# Designing a nanobody against an archaeal RelE/StbE toxin

The target is an archaeal type II toxin-antitoxin mRNA interferase toxin of the RelE/StbE family.

Target sequence: MSYTARLSKSFIKSVKVFPKDVKERIAESVKEILSNPYSGVQLVGGLKGFWKKRIGKYRIVYEIDEDNKLVLFLDVGLRSKIYSRMKR

Starting nanobody, numbered sequentially: QVQLVESGGGSVQAGGSLRLSCAASGNTESIQFMGWFRQAPGKEREGVAALWILFGEAYYADSVKGRFTVSLDNAKNTVYLQMNSLKPEDTALYYCAAGDDVLNLGSLEPSSYGYWGQGTQVTVSA

Co-folded model of the target and the binder:
């Protein structure tokens, strides 16, 4: 695999407030996404074009820039809250 | 804009220990990785250990796993490399490096790092 990561400021801000054990799970999920970004689930509706991956009750939302082999990590948080934060 | 200053190098007998320090100053808020590299005479610079600061996750070259530990003191913006069970093969000039937002995760490749210290010498005698 050869994808690189770009972490948005929102993603970084969200990660900083998690406990260490949750941060470790998020880090593992980021590595899994970089090895195969298309293994996630593509979002629909107003979030069409974005992807997600589940980490228990949390979701990582990201975007794939295939031309640059880049994954843009946009946010991470509870399923119940993350999509409304993204609709801005 | 980011300055890195290494310290703690020196001479030690095989089996001994050393602790390297790397103090970061300047505009450090964007740094996502800090790492340690080494270069022996006539050899290419190689990655030793790295710390992904956001997650607190450490990465090690196979040759040092179990012997070296990287850690961070956030209050001092200082990264440490604890080197135990040192071998003559560990003799090298050790560099601290830092990288910002766009990086290969877990990379021990020098090209992933944009800021470099001047190096501190570690010499391990038989």
């Amino acid at each position: 695999m050869s994808y690189t990561a770009r972490l948005s400021k929102s993603f970084i801000k969200s990660v900083k407030v998690f406990p260490k054990d949750v941060k470790e799970r998020i880090a593992e999920s980021v590595k899994e996404i970089l090895s195969n970004p298309y293994s996630g689930v593509q979002l629909v509706g107003g979030l069409k074009g974005f992807w997600k991956k589940r980490i228990g009750k949390y979701r990582i939302v990201y975007e794939i820039d295939e031309d640059n082999k880049l994954v843009l990590f946009l946010d991470v948080g509870l399923r119940s809250k993350i999509y409304s934060r993204m609709k801005r | 804009q980011v300055q890195l200053v290494e310290s703690g190098g020196g001479s030690v007998q095989a089996g001994g220990s050393l602790r390297l320090s790397c103090a970061a100053s300047g505009n450090t808020e964007s740094i996502q990785f800090m790492g340690w590299f080494r270069q022996a005479p006539g050899k290419e610079r190689e990655g030793v250990a790295a710390l992904w600061i956001l997650f607190g996750e450490a990465y090690y070259a196979d040759s040092v796993k179990g012997r070296f530990t990287v850690s961070l003191d956030n209050a001092k913006n200082t990264v440490y490399l604890q080197m135990n069970s040192l071998k003559p093969e560990d003799t090298a000039l050790y560099y601290c490096a830092a990288g910002d937002d766009v990086l290969n995760l877990g990379s021990l490749e020098p090209s992933s790092y944009g800021y470099w210290g001047q190096g501190t010498q570690v010499t391990v005698s038989a």

All structures and effects on binding are computed predictions, untested by experiment.

## CDR2 and CDR3 at the target's surface

Round 1. The binder's Glu57 pairs with target Lys31 but lies near the like-charged Glu28. Its Asp101 grazes target Ala5 and Arg6, and Leu103 grazes target Thr4 and Ala5. How does Glu57Thr + Asp101Thr + Leu103Lys compare with the start?

Result: It ranks higher and becomes the reference. Thr101 packs against target Thr4, Thr57 and Lys103 make only light contact, and Asn104 now meets target Leu34 and Ser35. Relieving charge repulsion may help, though no mutation is isolated.

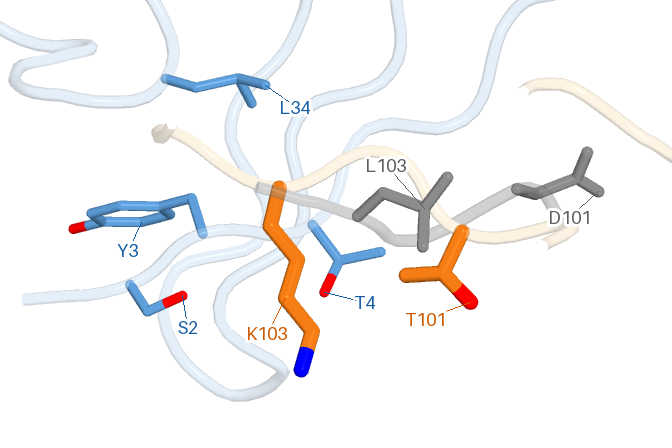
Leu103Lys and Asp101Thr near target Ser2, Tyr3, Thr4 and Leu34, with old side chains gray, new ones orange and target residues blue. Here and below, any dashes link polar atoms that lie close in one sampled model; the description keeps to bonds found in a majority of the models.

Round 2. Leu54 rests on target Ile12, Val15 and Lys16, Thr57 brushes target Glu24 and Ala27, and Asn104 meets target Leu34 and Ser35. What does Leu54Phe + Thr57Arg + Asn104Lys do?

Result: The variant ranks far lower, with no reliable placement on the target. All three side chains grow, so crowding is plausible.

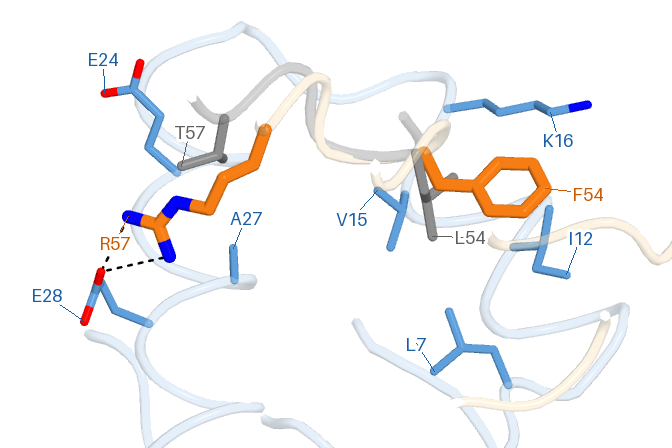
Leu54Phe and Thr57Arg near target Ile12, Val15, Glu24 and Ala27.

Round 3. Phe55 sits among target Phe11, Val15, Lys23, Ile26 and Ala27, Tyr59 grazes target Lys31, and Asn104 lies against target Leu34 and Ser35. How does Phe55Tyr + Tyr59Asp + Asn104Ile fare?

Result: It ranks far lower, and its position is uncertain. One possible cost is a hydroxyl in the largely nonpolar patch around Phe55.

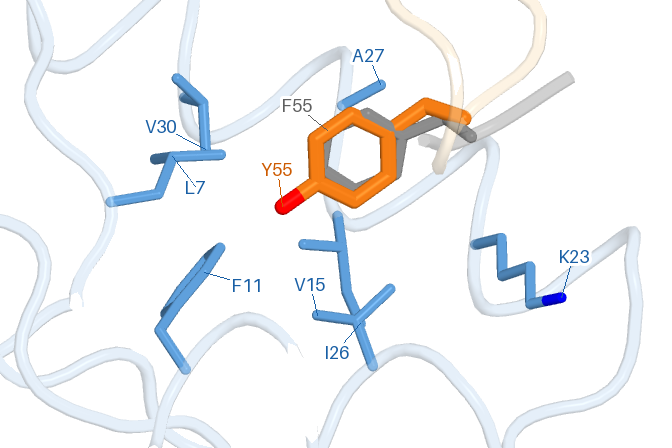
Phe55Tyr near target Phe11, Val15, Ile26 and Ala27.

Round 4. Thr57 lightly touches target Glu24 and Ala27, as Tyr59 does target Lys31. Where does Thr57Lys + Tyr59Asn rank?

Result: Lower than the reference. Lys57 approaches target Lys31, suggesting repulsion, and Asn59 makes no lasting contact. Asn104 also loses its packing.

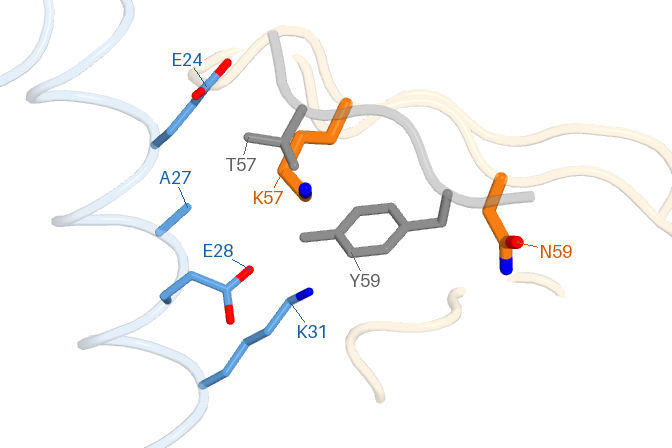
Thr57Lys and Tyr59Asn near target Glu24, Ala27, Glu28 and Lys31.

## CDR3 and the neighboring loops

Round 5. Val102 packs against target Ala5 and shares a backbone hydrogen bond with it, while Leu105 currently has no stable contact. What follows from Val102Ile + Leu105Met?

Result: The pair ranks higher and is carried forward. Ile102 keeps both interactions and reaches target Leu7, probably through its extra carbon. Met105 makes no stable contact here.

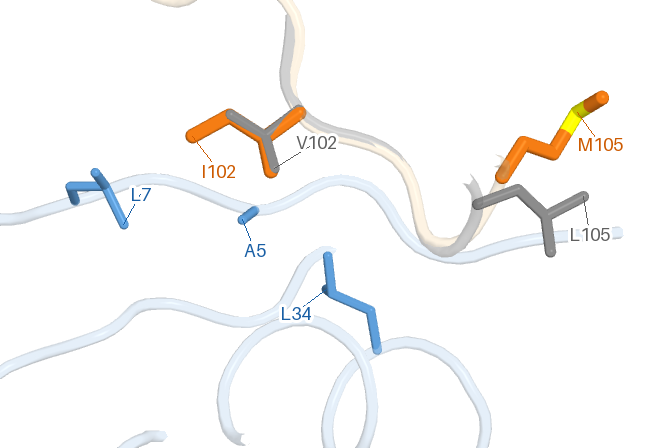
Val102Ile and Leu105Met near target Ala5, Leu7 and Leu34.

Round 6. Gly99, Gly106 and Ser112 have no consistent contact with the target. What is the effect of Gly99Ala + Gly106Asn + Ser112Tyr?

Result: This design ranks higher and takes over as the reference. The new residues also lack consistent contacts, which leaves the gain unexplained. Replacing two glycines might stiffen CDR3.

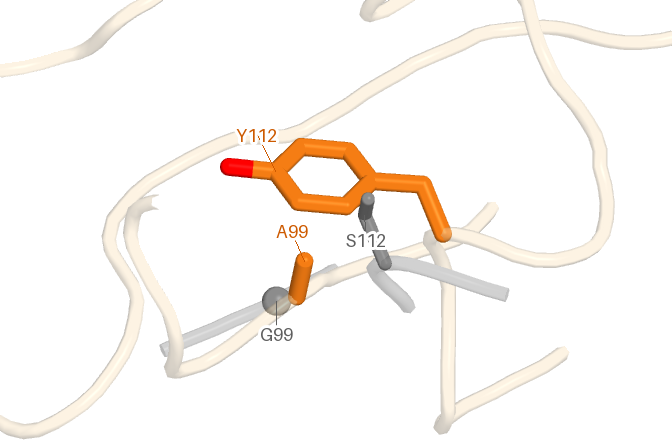
Gly99Ala and Ser112Tyr, with no target residue close enough to draw.

Round 7. Tyr59 now hydrogen-bonds to target Lys31, Lys103 skims target Tyr3, Thr4 and Leu34, and Asn104 meets target Leu34 and Ser35. How does Tyr59Gln + Lys103Tyr + Asn104Phe compare?

Result: It ranks far lower. Tyr103 packs against target Thr4 and Phe104 against target Lys31 and Leu34, but Gln59 loses the hydrogen bond. The added rings may suit this partly polar surface poorly.

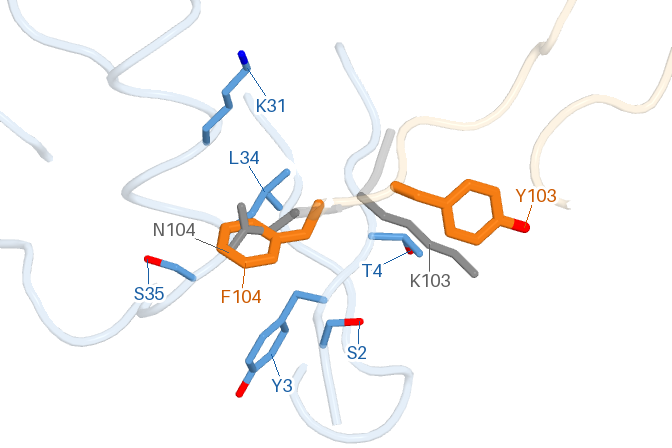
Asn104Phe and Lys103Tyr near target Thr4, Lys31, Leu34 and Ser35.

Round 8. Phe33 in CDR1 has no regular target contact, while Trp52 in CDR2 covers target Ala27, Val30 and Lys31. What happens with Phe33Val + Trp52Phe?

Result: The pair ranks far lower. Neither new residue holds a contact, and although Leu54 and Phe55 reach target Phe11, Asn104 leaves target Leu34. Uncovering the helix where Trp52 lay may be the cost.

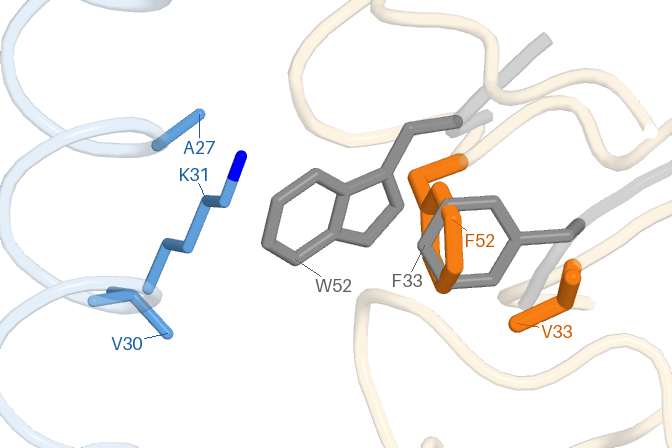
Trp52Phe and Phe33Val near target Ala27, Val30 and Lys31.

Round 9. In the reference, Trp52 still covers target Ala27, Val30 and Lys31, while Phe33 and Leu108 have no regular contact. What about Phe33Val + Trp52Phe + Leu108Val?

Result: This combination ranks higher and becomes the reference. None of the three new residues holds a contact, but Thr57 now packs against target Glu24. The backbone hydrogen bond to target Ala5 passes from Ile102 to Lys103, and Asn104 bonds to the backbone of target Tyr3. Met105 lies on the patch Trp52 covered, and Asn106 engages target Lys31 and Ser35.

Only Leu108Val separates this design from round 8, so it makes the difference in this background, perhaps by letting CDR3 settle differently.

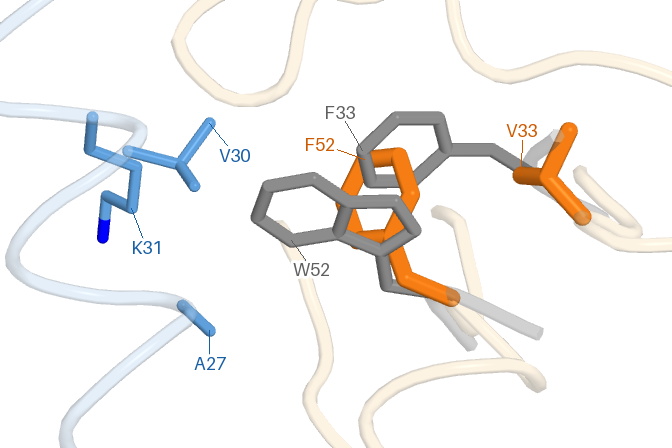
Trp52Phe and Phe33Val beside target Ala27, Val30 and Lys31.

## The helical face and the surrounding loops

Round 10. Phe55 contacts target Val15, Ile26 and Ala27, and Tyr112 grazes target Thr4. Asn104 hydrogen-bonds to target Tyr3, and Asn106 to target Lys31 and Ser35. How does Phe55His + Asn104Gly + Asn106Lys + Tyr112Trp fare?

Result: It ranks far lower, without a dependable binding position. Losing two hydrogen-bonding amides and making position 55 more polar could both contribute.

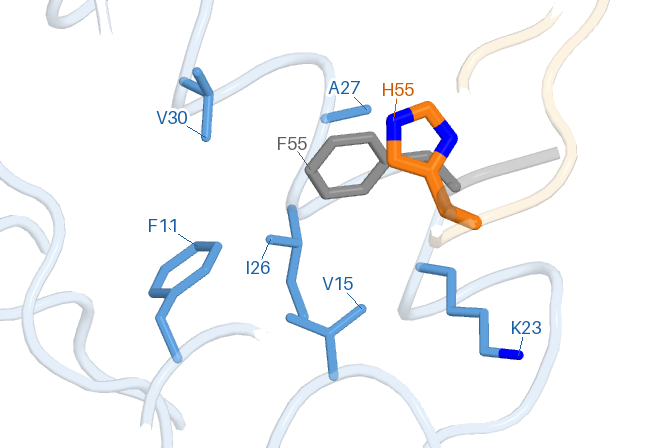
Phe55His near target Val15, Ile26 and Ala27.

Round 11. Thr28 and Met34 have no lasting target contact. Asn106 packs against target Lys31 and hydrogen-bonds to its backbone and to target Ser35. Where does Thr28Ile + Met34Phe + Asn106Asp land?

Result: It ranks lower. Asp106 forms a salt bridge with target Lys31, but both hydrogen bonds disappear, as do those from Lys103 and Asn104. Unlike asparagine, charged aspartate cannot donate a side-chain hydrogen bond, which may explain the loss.

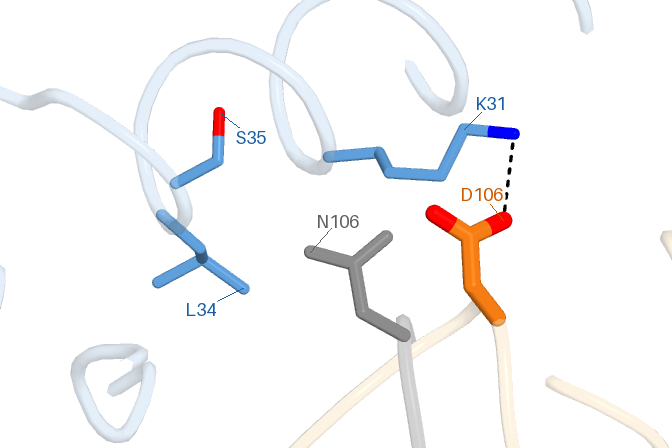
Asn106Asp near target Lys31, Leu34 and Ser35.

Round 12. Leu54 lies on target Ile12, Val15 and Lys16, Met105 covers target Ala27, Val30 and Lys31, and Asn106 bonds to target Lys31 and Ser35. What does Leu54Tyr + Met105Arg + Asn106Leu bring?

Result: The design ranks far lower and cannot be placed with confidence. Likely liabilities include a bulky ring at 54, positive charge near target Lys31, and the missing amide at 106.

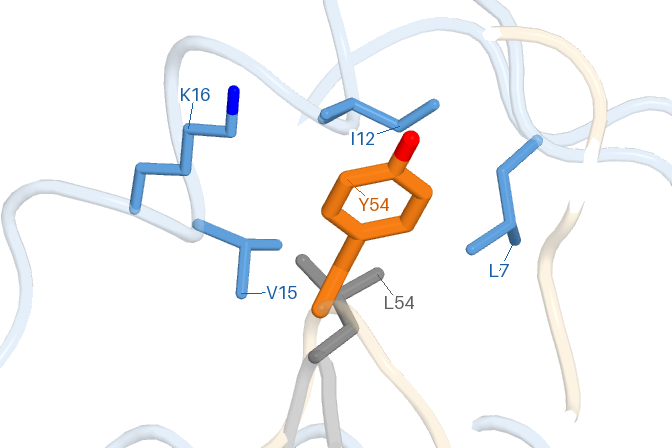
Leu54Tyr near target Ile12, Val15 and Lys16.

Round 13. Met34, Asp100, Glu109 and Tyr113 all lack stable target contacts. How does Met34Phe + Asp100Glu + Glu109Arg + Tyr113Phe compare?

Result: It ranks higher and is the new reference. The replacements make no stable contacts either, so the interface offers no explanation. Met34Phe also appeared in round 11, and its own effect remains unknown.

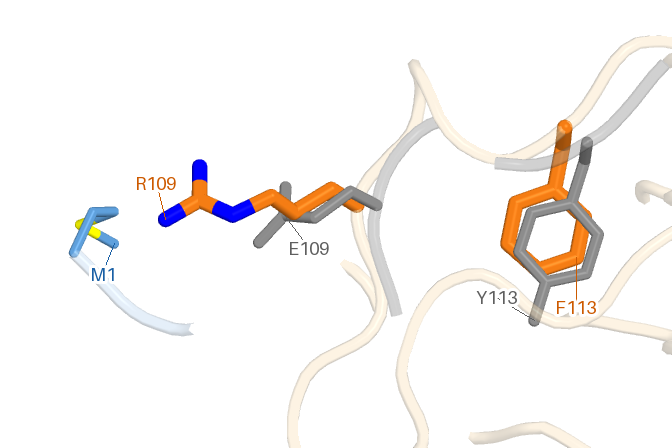
Glu109Arg and Tyr113Phe near target Met1.

Round 14. Leu54 touches target Ile12, Val15 and Lys16, Phe55 touches target Val15, Ile26 and Ala27, and Arg109 has no firm contact. What comes of Leu54Tyr + Phe55Lys + Arg109Ser?

Result: With no trustworthy placement, it ranks far lower. Adding a hydroxyl and a charge probably disrupts the nonpolar packing.

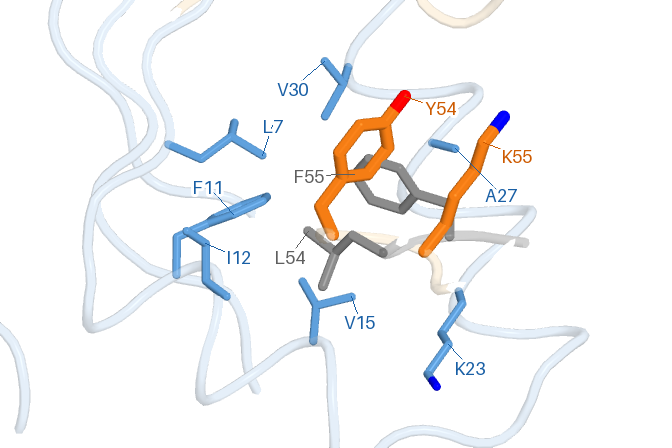
Leu54Tyr and Phe55Lys near target Phe11, Ile12, Val15 and Ala27.

Round 15. Phe55 rests on target Val15, Ile26 and Ala27, Ile102 meets target Leu7, and Tyr112 brushes target Thr4. How does Phe55Tyr + Ile102Val + Tyr112Met fare?

Result: It ranks far lower, although Tyr55 and Val102 keep the same partners and only the light contact at 112 goes. Contacts alone explain little, but a buried hydroxyl would also fit round 3.

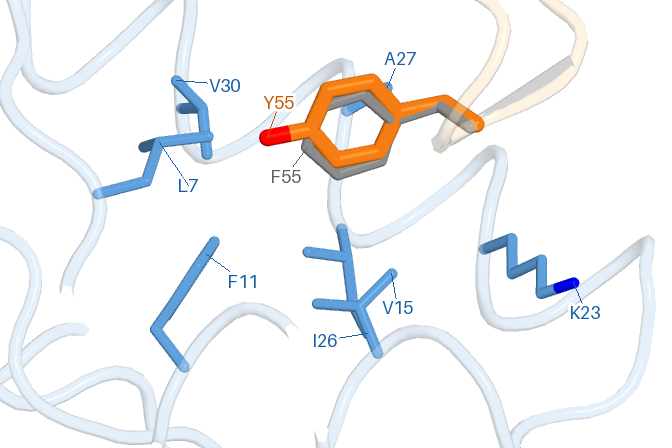
Phe55Tyr beside target Val15, Ile26 and Ala27.

Round 16. Asn106 hydrogen-bonds to target Ser35 and the Lys31 backbone, while Ser107 has no steady partner. What is the effect of Asn106Asp + Ser107Gly?

Result: The pair ranks lower. As in round 11, Asp106 gains a salt bridge to target Lys31 while the hydrogen bonds at binder positions 103, 104 and 106 vanish. The repetition suggests that the ion pair does not make up for them.

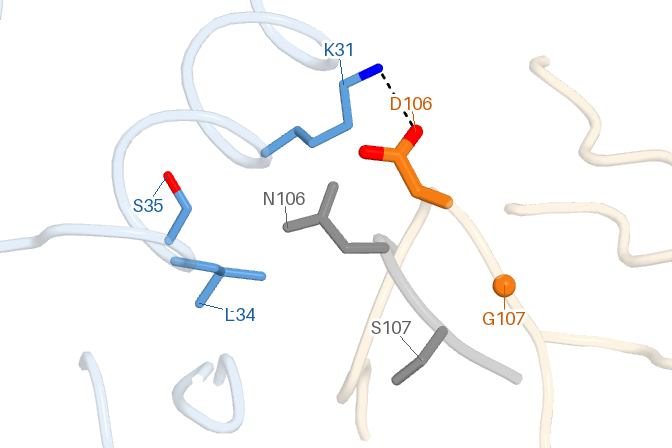
Asn106Asp and Ser107Gly near target Lys31, Leu34 and Ser35.

Round 17. Phe55 packs against target Val15, Ile26 and Ala27, Lys103 bonds backbone to backbone with target Ala5, and Asn106 bonds to target Lys31 and Ser35. Where does Phe55Glu + Lys103Val + Asn106Gln rank?

Result: Far lower, with an uncertain position on the target. Burying a carboxylate is probably costly, and the longer amide at 106 may miss its partners.

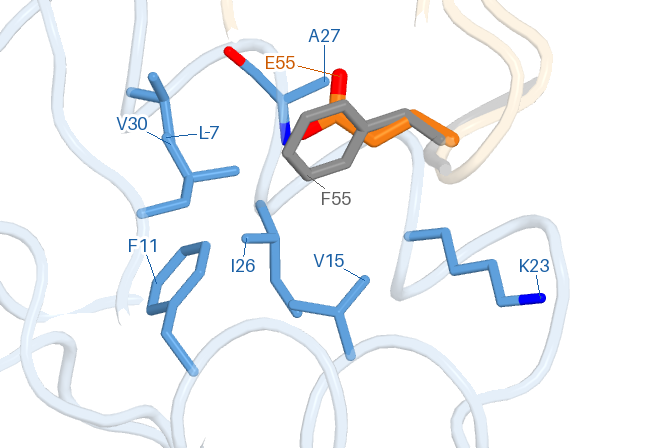
Phe55Glu near target Val15, Ile26 and Ala27, with the variant laid onto the reference's pose.

## What the target wants from a binder

The best design comes from round 13 and carries the mutations of rounds 1, 5, 6, 9 and 13. It ranks far higher than the start, with a confidently predicted interface.

Final sequence: QVQLVESGGGSVQAGGSLRLSCAASGNTESIQVFGWFRQAPGKEREGVAALFILFGTAYYADSVKGRFTVSLDNAKNTVYLQMNSLKPEDTALYYCAAAETIKNMNSVRPSYFGYWGQGTQVTVSA

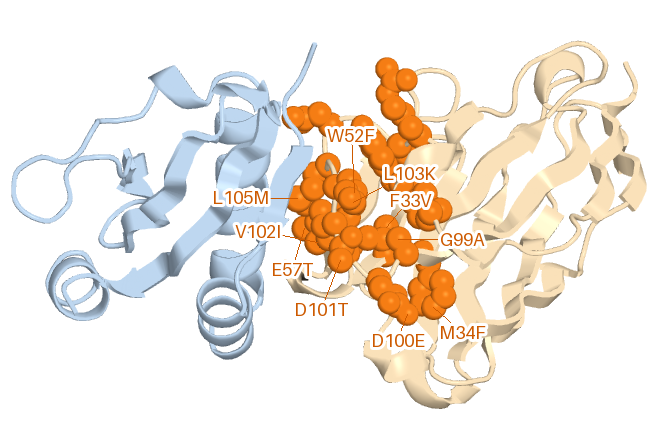
The final complex, with the target pale blue, the binder pale orange and side chains that differ from the start as orange spheres.

In CDR2, the predictions favor nonpolar Leu54 and Phe55 around target Ile12, Val15, Ile26 and Ala27, plus a small, uncharged Thr57 against target Glu24.

In CDR3, they favor hydrophobic Ile102 on target Leu7 and Met105 across target Ala27, Val30 and Lys31. Hydrogen bonds complete the interface: the Lys103 backbone pairs with target Ala5, and the small polar residues Asn104 and Asn106 bond to target Tyr3 and to target Lys31 and Ser35, respectively. Val108 appears to help indirectly, alongside Val33 and Phe52.

The predictions argue against aromatic rings at 54, polar or charged groups at 55, positive charge at 57, and replacing either asparagine, even for a salt bridge. These changes always came with other mutations, so each warning is an inference.